Biochemist: A phenylalanine on one of the target's helices stands out at this site, with glutamates and leucines close by and a proline-bearing loop alongside. The target is a HAD family phosphatase from Bacteroidales, possibly a single domain of it, and the binder is a 66-residue minibinder.

Target sequence: MTTPSLKESIYGYNRKNTPHKLAPSAALIDMDGTLYNSMPNHAKAWHRTISELGISCTLEEFFLYEGRTGTDTINLIWNRAFGKDADPEEAARIYDKKAAYFAQMGIPGTITGAQSAVAALIDRNITTVLVTGSGQPSTLQRLDTDFPNAFPTHRRITSASVTHGKPHPEPFQKAMQLANVKPWQCIAIDNAPLGVESAAKAGAFTIGIVTGPIQVSDLYNAGADIVFTSMQELTEKLTELLDHQL

Starting binder: VRSFLELTDRERADIERFAARARSAREYYRYLRRLGLSRRIAGYFVRVAAFYGLAKNFDDERDLDD

This is the structural model for those sequences.
């Protein structure tokens, strides 16, 4: 598979957005799988919660759902099992149980290179905004410690902020509104195909990061403008990305 | 080709049991394909299982698809 260079990706983005050119002043950044190595714990917590309801599920399927809100995940499973959405109160109880199991598993570490990448963005005066399908309190409480000055509460788009979660463009559209930027004035960073699709539909220059078993081709097929194989690679390319003359 | 959402509860339980016993990525992949799952979904399950150690009996990473 032939993959574009960063220059080719910027040129292609600019052509699609003429007369506007990529000029980032904000970065819209996913949490689970992008900042934290948290997906195995989420999948285990979901698997336990759903299995205890007597519904058969596999661990692997919860990785397919990466990026969805907790309510969307519950309703997807409820529809396959019962042909309907869960009652909102029951969905909330199921999510709370899942969230409790997740919290009991300990705090996941940050993705290698994520702290340095976010710090580099801040050093370049890029406004950082969190865009997550999660409402998980234990992970959100860690952000100020692990990513100082990056994601104050008023710069977070969570499941509570949206009507439609990833892959719908709304989460990234709301992040753009929050940062007061047009789509060509930001970059989006996400490790999951659903999040990449969401950001691309919102019109952001979309960077896929390979942090797990997801293939480079899956991220390009979801609409990524460029895929990096680590957060360290993003940091190495940041000057070219921010200072391009294309 | 079946949608993953069309699998029955019995089939999902059978997948979980098979994954626990499968000796290679190729064996697990073939099983998922026989259930009618697409190459994409079957490959994704196998890669997830191998990467996160969900399939404890995989003994040769050479069998993993790219």
């Amino acid at each position: 598979m032939t993959t574009p260079s960063l220059k080719e990706s910027i040129y292609g983005y600019n052509r699609k957005n003429t007369p506007h050119k990529l000029a980032p002043s904000a970065a819209l950044i996913d949490m689970d799988g992008t900042l934290y190595n948290s997906m195995p714990n989420h999948a285990k917590a979901w698997h336990r919660t759903i299995s205890e309801l007597g519904i058969s599920c596999t661990l692997e399927e919860f990785f397919l759902y990466e990026g969805r809100t907790g309510t969307d995940t519950i309703n997807l499973i409820w529809n396959r099992a019962f042909g309907k959405d869960a009652d909102p109160e029951e969905a909330a109880r199921i999510y709370d149980k899942k969230a409790a199991y997740f919290a009991q598993m300990g705090i996941p570490g940050t993705i290698t290179g994520a702290q340095s990448a976010v710090a580099a963005l801040i050093d370049r005066n890029i406004t950082t905004v969190l865009v997550t399908g999660s409402g998980q309190p234990s992970t959100l409480q860690r952000l100020d410690t692990d990513f100082p000055n990056a994601f104050p509460t008023h710069r977070r788009i969570t499941s509570a902020s949206v009507t439609h979660g990833k892959p719908h463009p709304e989460p990234f559209q709301k992040a753009m509104q929050l940062a007061n930027v047009k789509p060509w004035q930001c970059i989006a960073i996400d490790n999951a195909p659903l999040g990449v699709e969401s950001a691309a539909k919102a019109g952001a220059f979309t960077i896929g990061i390979v942090t797990g078993p997801i293939q480079v081709s899956d991220l390009y097929n979801a609409g990524a403008d460029i895929v990096f194989t680590s957060m360290q690679e993003l940091t190495e390319k940041l000057t070219e990305l921010l200072d391009h003359q294309l | 080709v079946r949608s993953f959402l069309e699998l029955t509860d019995r089939e999902r339980a059978d997948i979980e049991r098979f994954a626990a016993r499968a000796r290679s990525a190729r064996e697990y992949y073939r099983y998922l394909r026989r259930l009618g799952l697409s190459r994409r979904i079957a490959g994704y399950f196998v890669r997830v299982a191998a990467f996160y150690g969900l399939a404890k009996n995989f003994d040769d990473e050479r069998d993993l698809d790219d």

Structural biologist: Every structure and outcome here is computed, and none reflects a measured affinity. That phenylalanine is the target's Phe63. The binder's third helix lies across it and the nearby Glu60, Leu64 and Pro213, while its first helix runs past the target's His47, Ser56 and Thr58.

Biochemist: Is A13H+E16M in the binder a neutral change as far as predicted binding goes?

Structural biologist: No, it's predicted to be detrimental. In the first helix, Met16 rests against the target's His47 and Thr58 but cannot keep Glu16's hydrogen bond to His47. Ala13 only grazed the target's Ser56, and His13 finds no steady partner. The lost hydrogen bond may matter, though either replacement could be responsible. The starting design remains the running best.

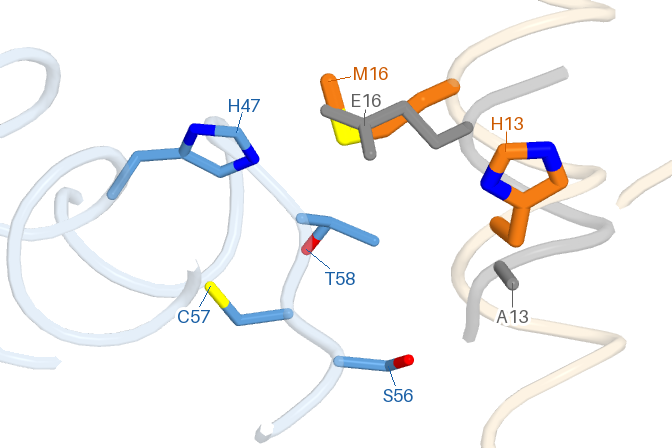
A13H+E16M near the target's His47, Ser56 and Thr58, with old side chains gray, new ones orange and target residues blue. Each close-up shows one of several predicted models, with close polar atoms joined by dashes; the text counts only contacts that most of the models share.

Biochemist: Would L5D+D9Q be predicted to bind less well than the running best?

Structural biologist: No; better binding is predicted, and this variant becomes the running best. Gln9, in the first helix, keeps Asp9's backbone hydrogen bond to the target's Ser56 and adds one to the backbone of its Gly54, plausibly through longer reach. Asp5, in the opening loop, largely gives up Leu5's contact with the target's Leu76. The credit belongs to the pair.

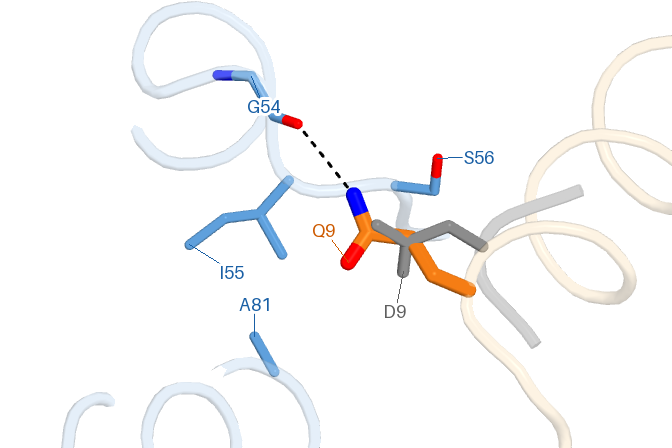
D9Q beside the target's Gly54, Ile55 and Ser56.

Biochemist: If the running best acquires Y28F+R47Q, which direction would predicted binding move?

Structural biologist: Sharply downward, by prediction. Phe28, in the second helix, still touches the target's Glu60 but lacks the hydroxyl that bonded to it. Arg47, in the third, made hydrogen bonds to the target's Gln215 and Pro213 backbone, plus a salt bridge to its Asp218. The shorter, uncharged Gln47 hardly reaches that loop. Both replacements remove polar links, so either could explain the drop.

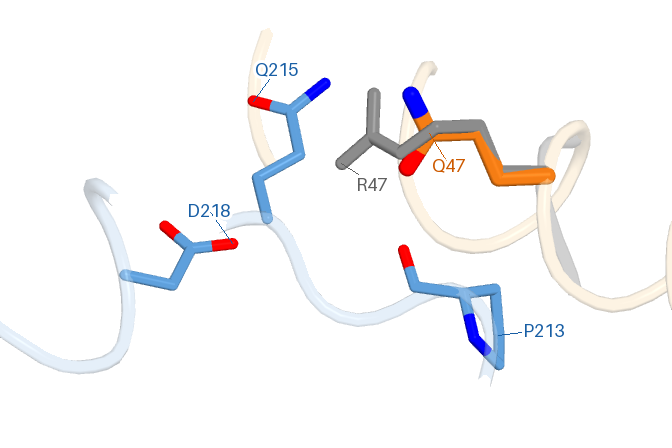
R47Q near the target's Pro213, Gln215 and Asp218.

Biochemist: Is Q9E a neutral change?

Structural biologist: Yes, predicted neutral, so Gln9 stays. Glu9 still lies against the target's Ser56 but loses the hydrogen bonds to it and to Gly54. That suggests those bonds contribute little, and cautions against crediting them for the earlier gain.

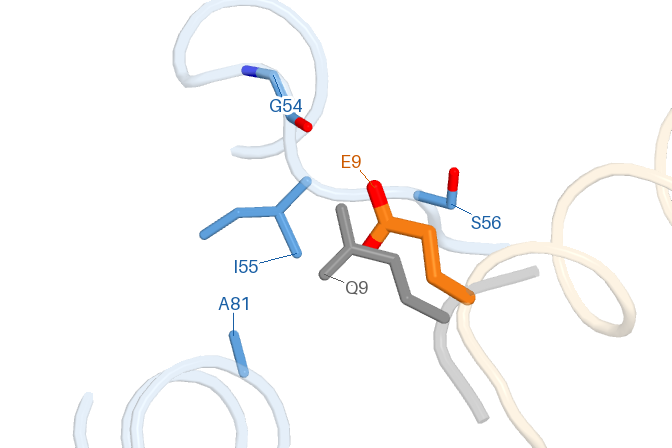
Q9E beside the target's Gly54, Ile55 and Ser56.

Biochemist: Would Q9D+R12F be expected to bind less well?

Structural biologist: Yes, much weaker binding is predicted. Asp9 retains only the backbone hydrogen bond to the target's Ser56. One turn along, Phe12 touches the target's Ser56 and Arg80 as Arg12 did. It removes a positive charge near Arg80, but also the salt bridge to the target's Glu61. An aromatic ring may suit this polar patch poorly, although its effect can't be separated from Asp9's.

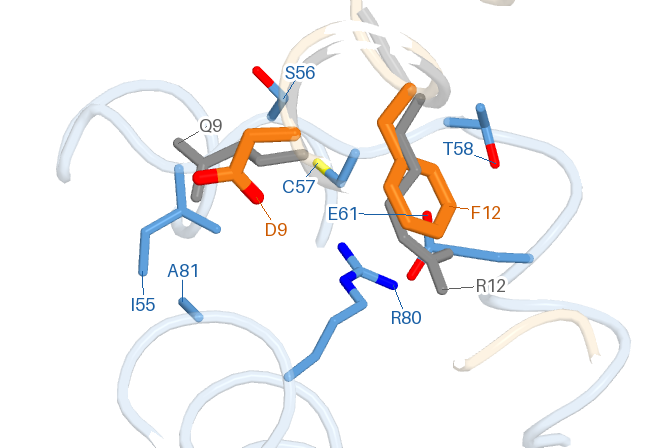
Q9D+R12F near the target's Ser56, Glu61 and Arg80.

Biochemist: Suppose the running best acquires F45N+L54V. Where does modelled binding go?

Structural biologist: Far downward, the predictions say. Phe45, in the third helix, spreads across the target's Thr58, Glu60, Glu61 and Leu64, whereas Asn45 just brushes Glu60. Val54, in the following loop, keeps Leu54's contact with the target's Leu59 but not with Phe63. The binder's Ile41 also leaves the target's Leu64. Losing the ring's broad cover seems the likelier cause, though both side chains shrank.

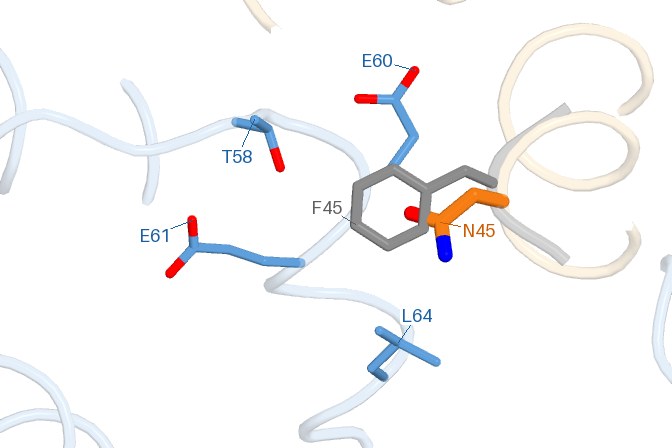
F45N facing the target's Thr58, Glu60, Glu61 and Leu64.

Biochemist: Is V48W neutral for computed binding?

Structural biologist: No, it's predicted to be severely detrimental. Val48, in the third helix, nestles among the target's Glu60, Phe63 and Pro213. Trp48 keeps the latter two and loses Glu60. Elsewhere, the binder's Arg40 gains a salt bridge to the target's Asp218, but its Ile41 comes off Leu64 and its Arg47 loses the hydrogen bond to Gln215. I infer that the indole is too bulky and shifts the helix.

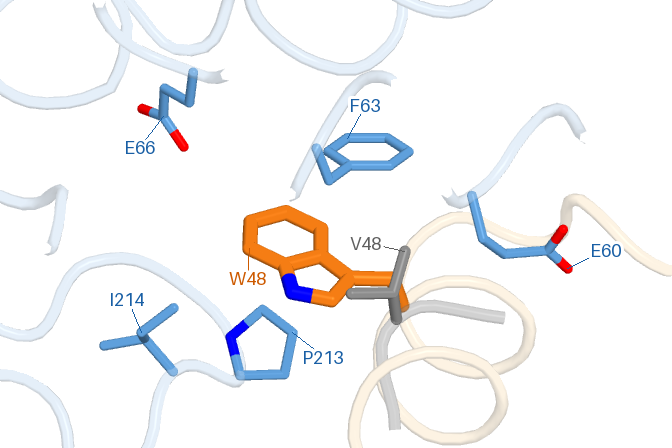
V48W among the target's Glu60, Phe63 and Pro213.

Biochemist: Is weaker binding predicted with L64Y, at the binder's own Leu64?

Structural biologist: No, comparable binding is expected, and the running best stands. Neither leucine nor tyrosine makes steady contact with the target from this tail position, which probably explains the indifference.

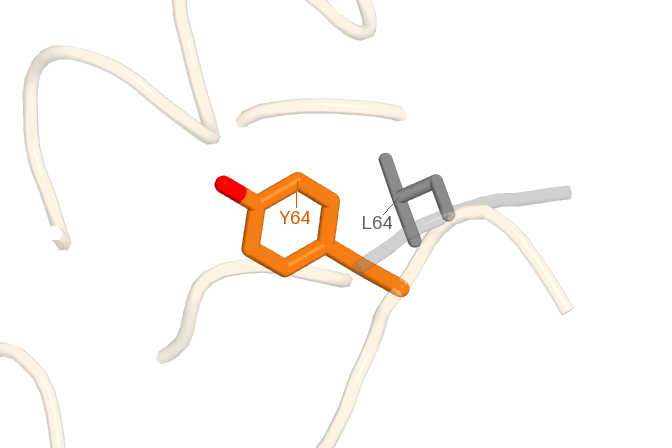
L64Y in the binder, with no target residue close enough to draw.

Biochemist: If the running best takes on F51Y+Y52M, which way would predicted binding move?

Structural biologist: Upward, as modelled, and both are carried forward. They sit late in the third helix. Tyr51 keeps Phe51's contacts with the target's Gly212 and Pro213, adds Pro40 and Phe63, and hydrogen-bonds to Asn37. Met52 keeps Tyr52's contacts with Pro40 and Phe63, exchanging Pro213 for the target's Lys44 and Leu59. The binder's Arg40 also pairs with Asp218. Flexible methionine may leave room for the neighbouring ring, but neither replacement is tested alone.

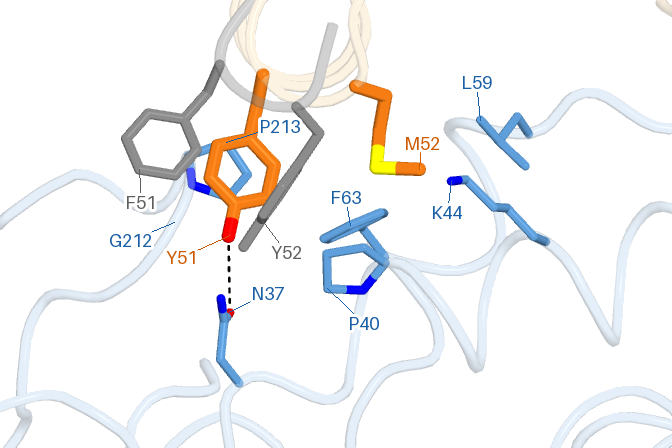
F51Y+Y52M near the target's Asn37, Pro40, Lys44, Leu59, Phe63 and Pro213.

Biochemist: Is F4M+L54I a neutral change?

Structural biologist: Yes, neutral by prediction, and it isn't kept. Met4 retains Phe4's contact with the target's Leu64 but drops Glu61. Ile54 retains Leu54's contact with the target's Leu59 but drops Glu60. Both loop positions seem to tolerate another hydrophobic side chain.

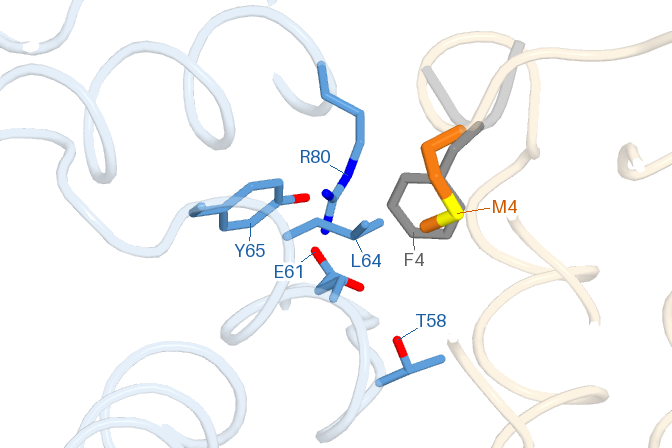
F4M near the target's Glu61 and Leu64.

Biochemist: Would Y44I be predicted to bind less well?

Structural biologist: No; better binding is expected, giving a new running best. Tyr44, in the third helix, touched the target's Phe63, Leu64 and Ile214 and hydrogen-bonded to the Phe63 backbone. Ile44 lets go of Phe63, keeps Leu64 and Ile214, and touches Asp218, which loses its salt bridge to the binder's Arg40. A compact aliphatic group may fit better between the target's leucine and isoleucine, but the contacts alone don't explain the gain.

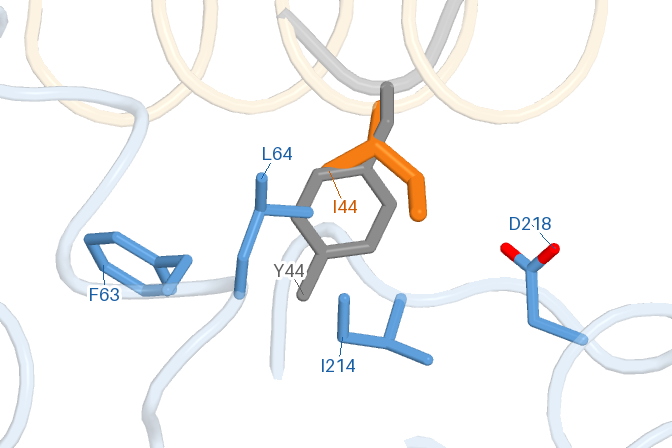
Y44I among the target's Phe63, Leu64, Ile214 and Asp218.

Biochemist: In a hypothetical where the running best acquires A13R+I41T, where would computed binding move?

Structural biologist: Probably nowhere; the prediction stays flat, so neither is adopted. Arg13 hydrogen-bonds to the target's Ser56, which Ala13 only grazed. Thr41, in the third helix, touches the target's Leu64 as Ile41 did. The binder's Asp5 gains a salt bridge to the target's Arg80, while its Arg12 loses the one to Glu61. These shifts may cancel, or each may be minor.

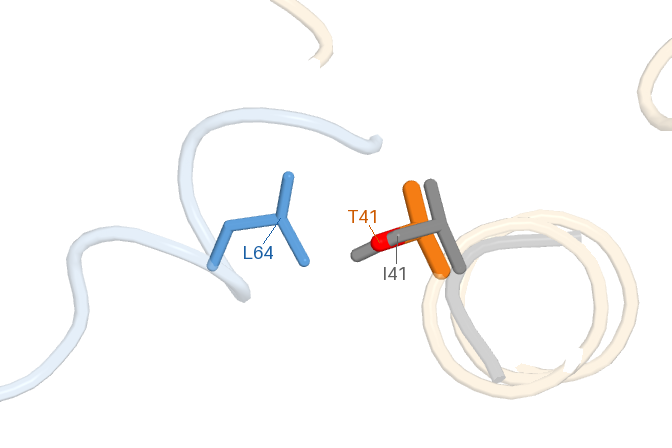
I41T against the target's Leu64.

Biochemist: Is E16Y+V48H neutral?

Structural biologist: No, it's predicted to be strongly detrimental. Glu16 bonded to the target's His47, and Val48 sat against its Glu60, Phe63 and Pro213. The variant has no reliable bound arrangement, so I can't describe new contacts. Crowding at position 48 would agree with the tryptophan result, but Tyr16 could contribute too.

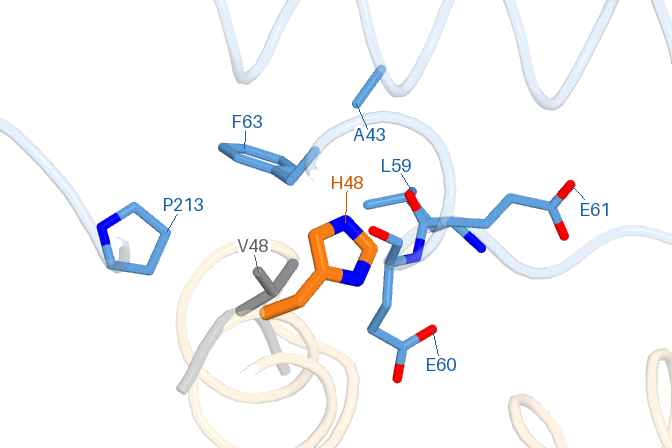
V48H, with the variant laid onto the earlier design's pose, near the target's Glu60, Phe63 and Pro213.

Biochemist: Would A13R alone be expected to weaken binding?

Structural biologist: No, similar binding is expected, and Ala13 stays. This time Arg13 merely skims the target's Ser56, like alanine, so its earlier hydrogen bond looks undependable.

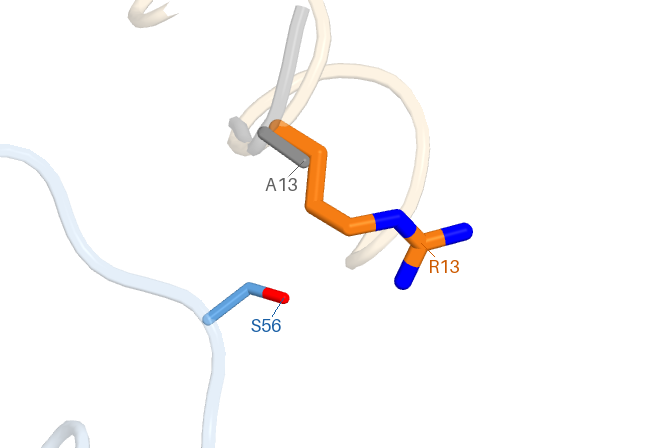
A13R beside the target's Ser56.

Biochemist: And if the running best acquires only I41T, which way does modelled binding move?

Structural biologist: It is predicted to stay level, and Ile41 stays. Threonine, also branched, preserves the contact with the target's Leu64. The binder's Arg12 again loses its salt bridge to Glu61 without evident cost, so that bridge alone probably doesn't explain the drop with Q9D+R12F.

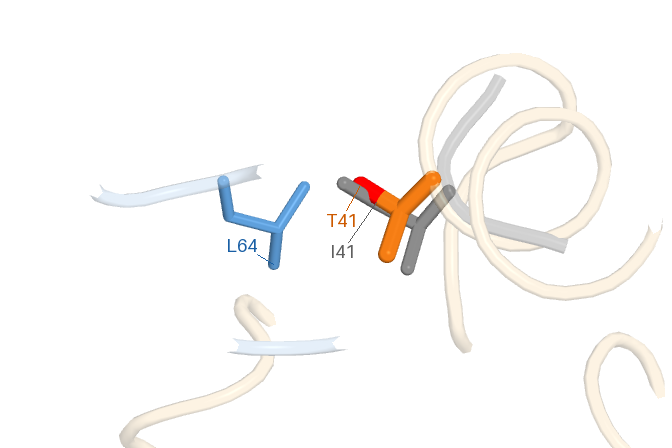
I41T next to the target's Leu64.

Biochemist: Is L54F a neutral change?

Structural biologist: Yes, computed as neutral, and Leu54 stays. Phe54 keeps the leucine's contact with the target's Glu60 but loses Leu59, and the binder's Ile44 slips off Asp218. Extra bulk in this loop appears to buy nothing.

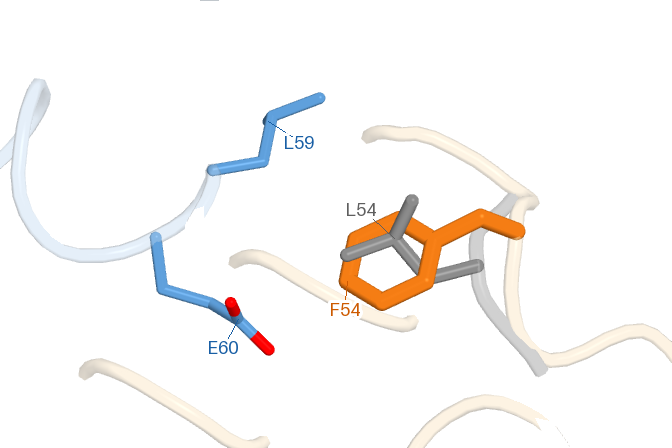
L54F near the target's Leu59 and Glu60.

Biochemist: Which design is best overall?

Structural biologist: The one carrying L5D+D9Q+F51Y+Y52M+Y44I. It is predicted to bind far better than the start, and its interface is modelled with confidence.

Final binder: VRSFDELTQRERADIERFAARARSAREYYRYLRRLGLSRRIAGIFVRVAAYMGLAKNFDDERDLDD

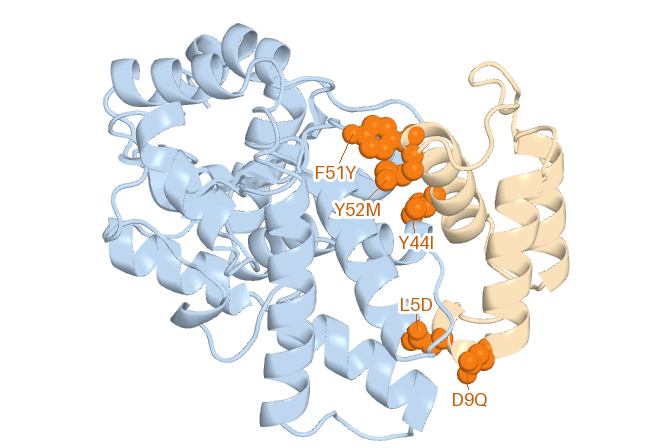
The whole final complex, with the target pale blue, the binder pale orange and side chains that differ from the start as orange spheres.

Biochemist: So what does this target want from a binder?

Structural biologist: The predictions favor a closely fitted, largely hydrophobic third helix over the target's Phe63, Leu64 and Pro213. In the binder, that means a compact aliphatic residue at 44, a broad ring at 45 and a small side chain such as valine at 48. They also favor Tyr51, reaching the target's Asn37, together with a flexible Met52. The clearest single-replacement evidence is at positions 44 and 48.

Around that core, they favor keeping the binder's Glu16, Tyr28 and Arg47, which bond to the target's His47, Glu60 and Gln215 respectively, along with Arg12 and the Asp5 and Gln9 pair. Support for these comes from paired replacements, and glutamate serves about as well at 9. Binder positions 4, 13, 41, 54 and 64 accept some substitution without predicted gain. The predictions argue against bulk at 48 above all and, less certainly, against a small polar residue at 45, an aromatic ring at 12, or stripping the polar groups from 16, 28 and 47.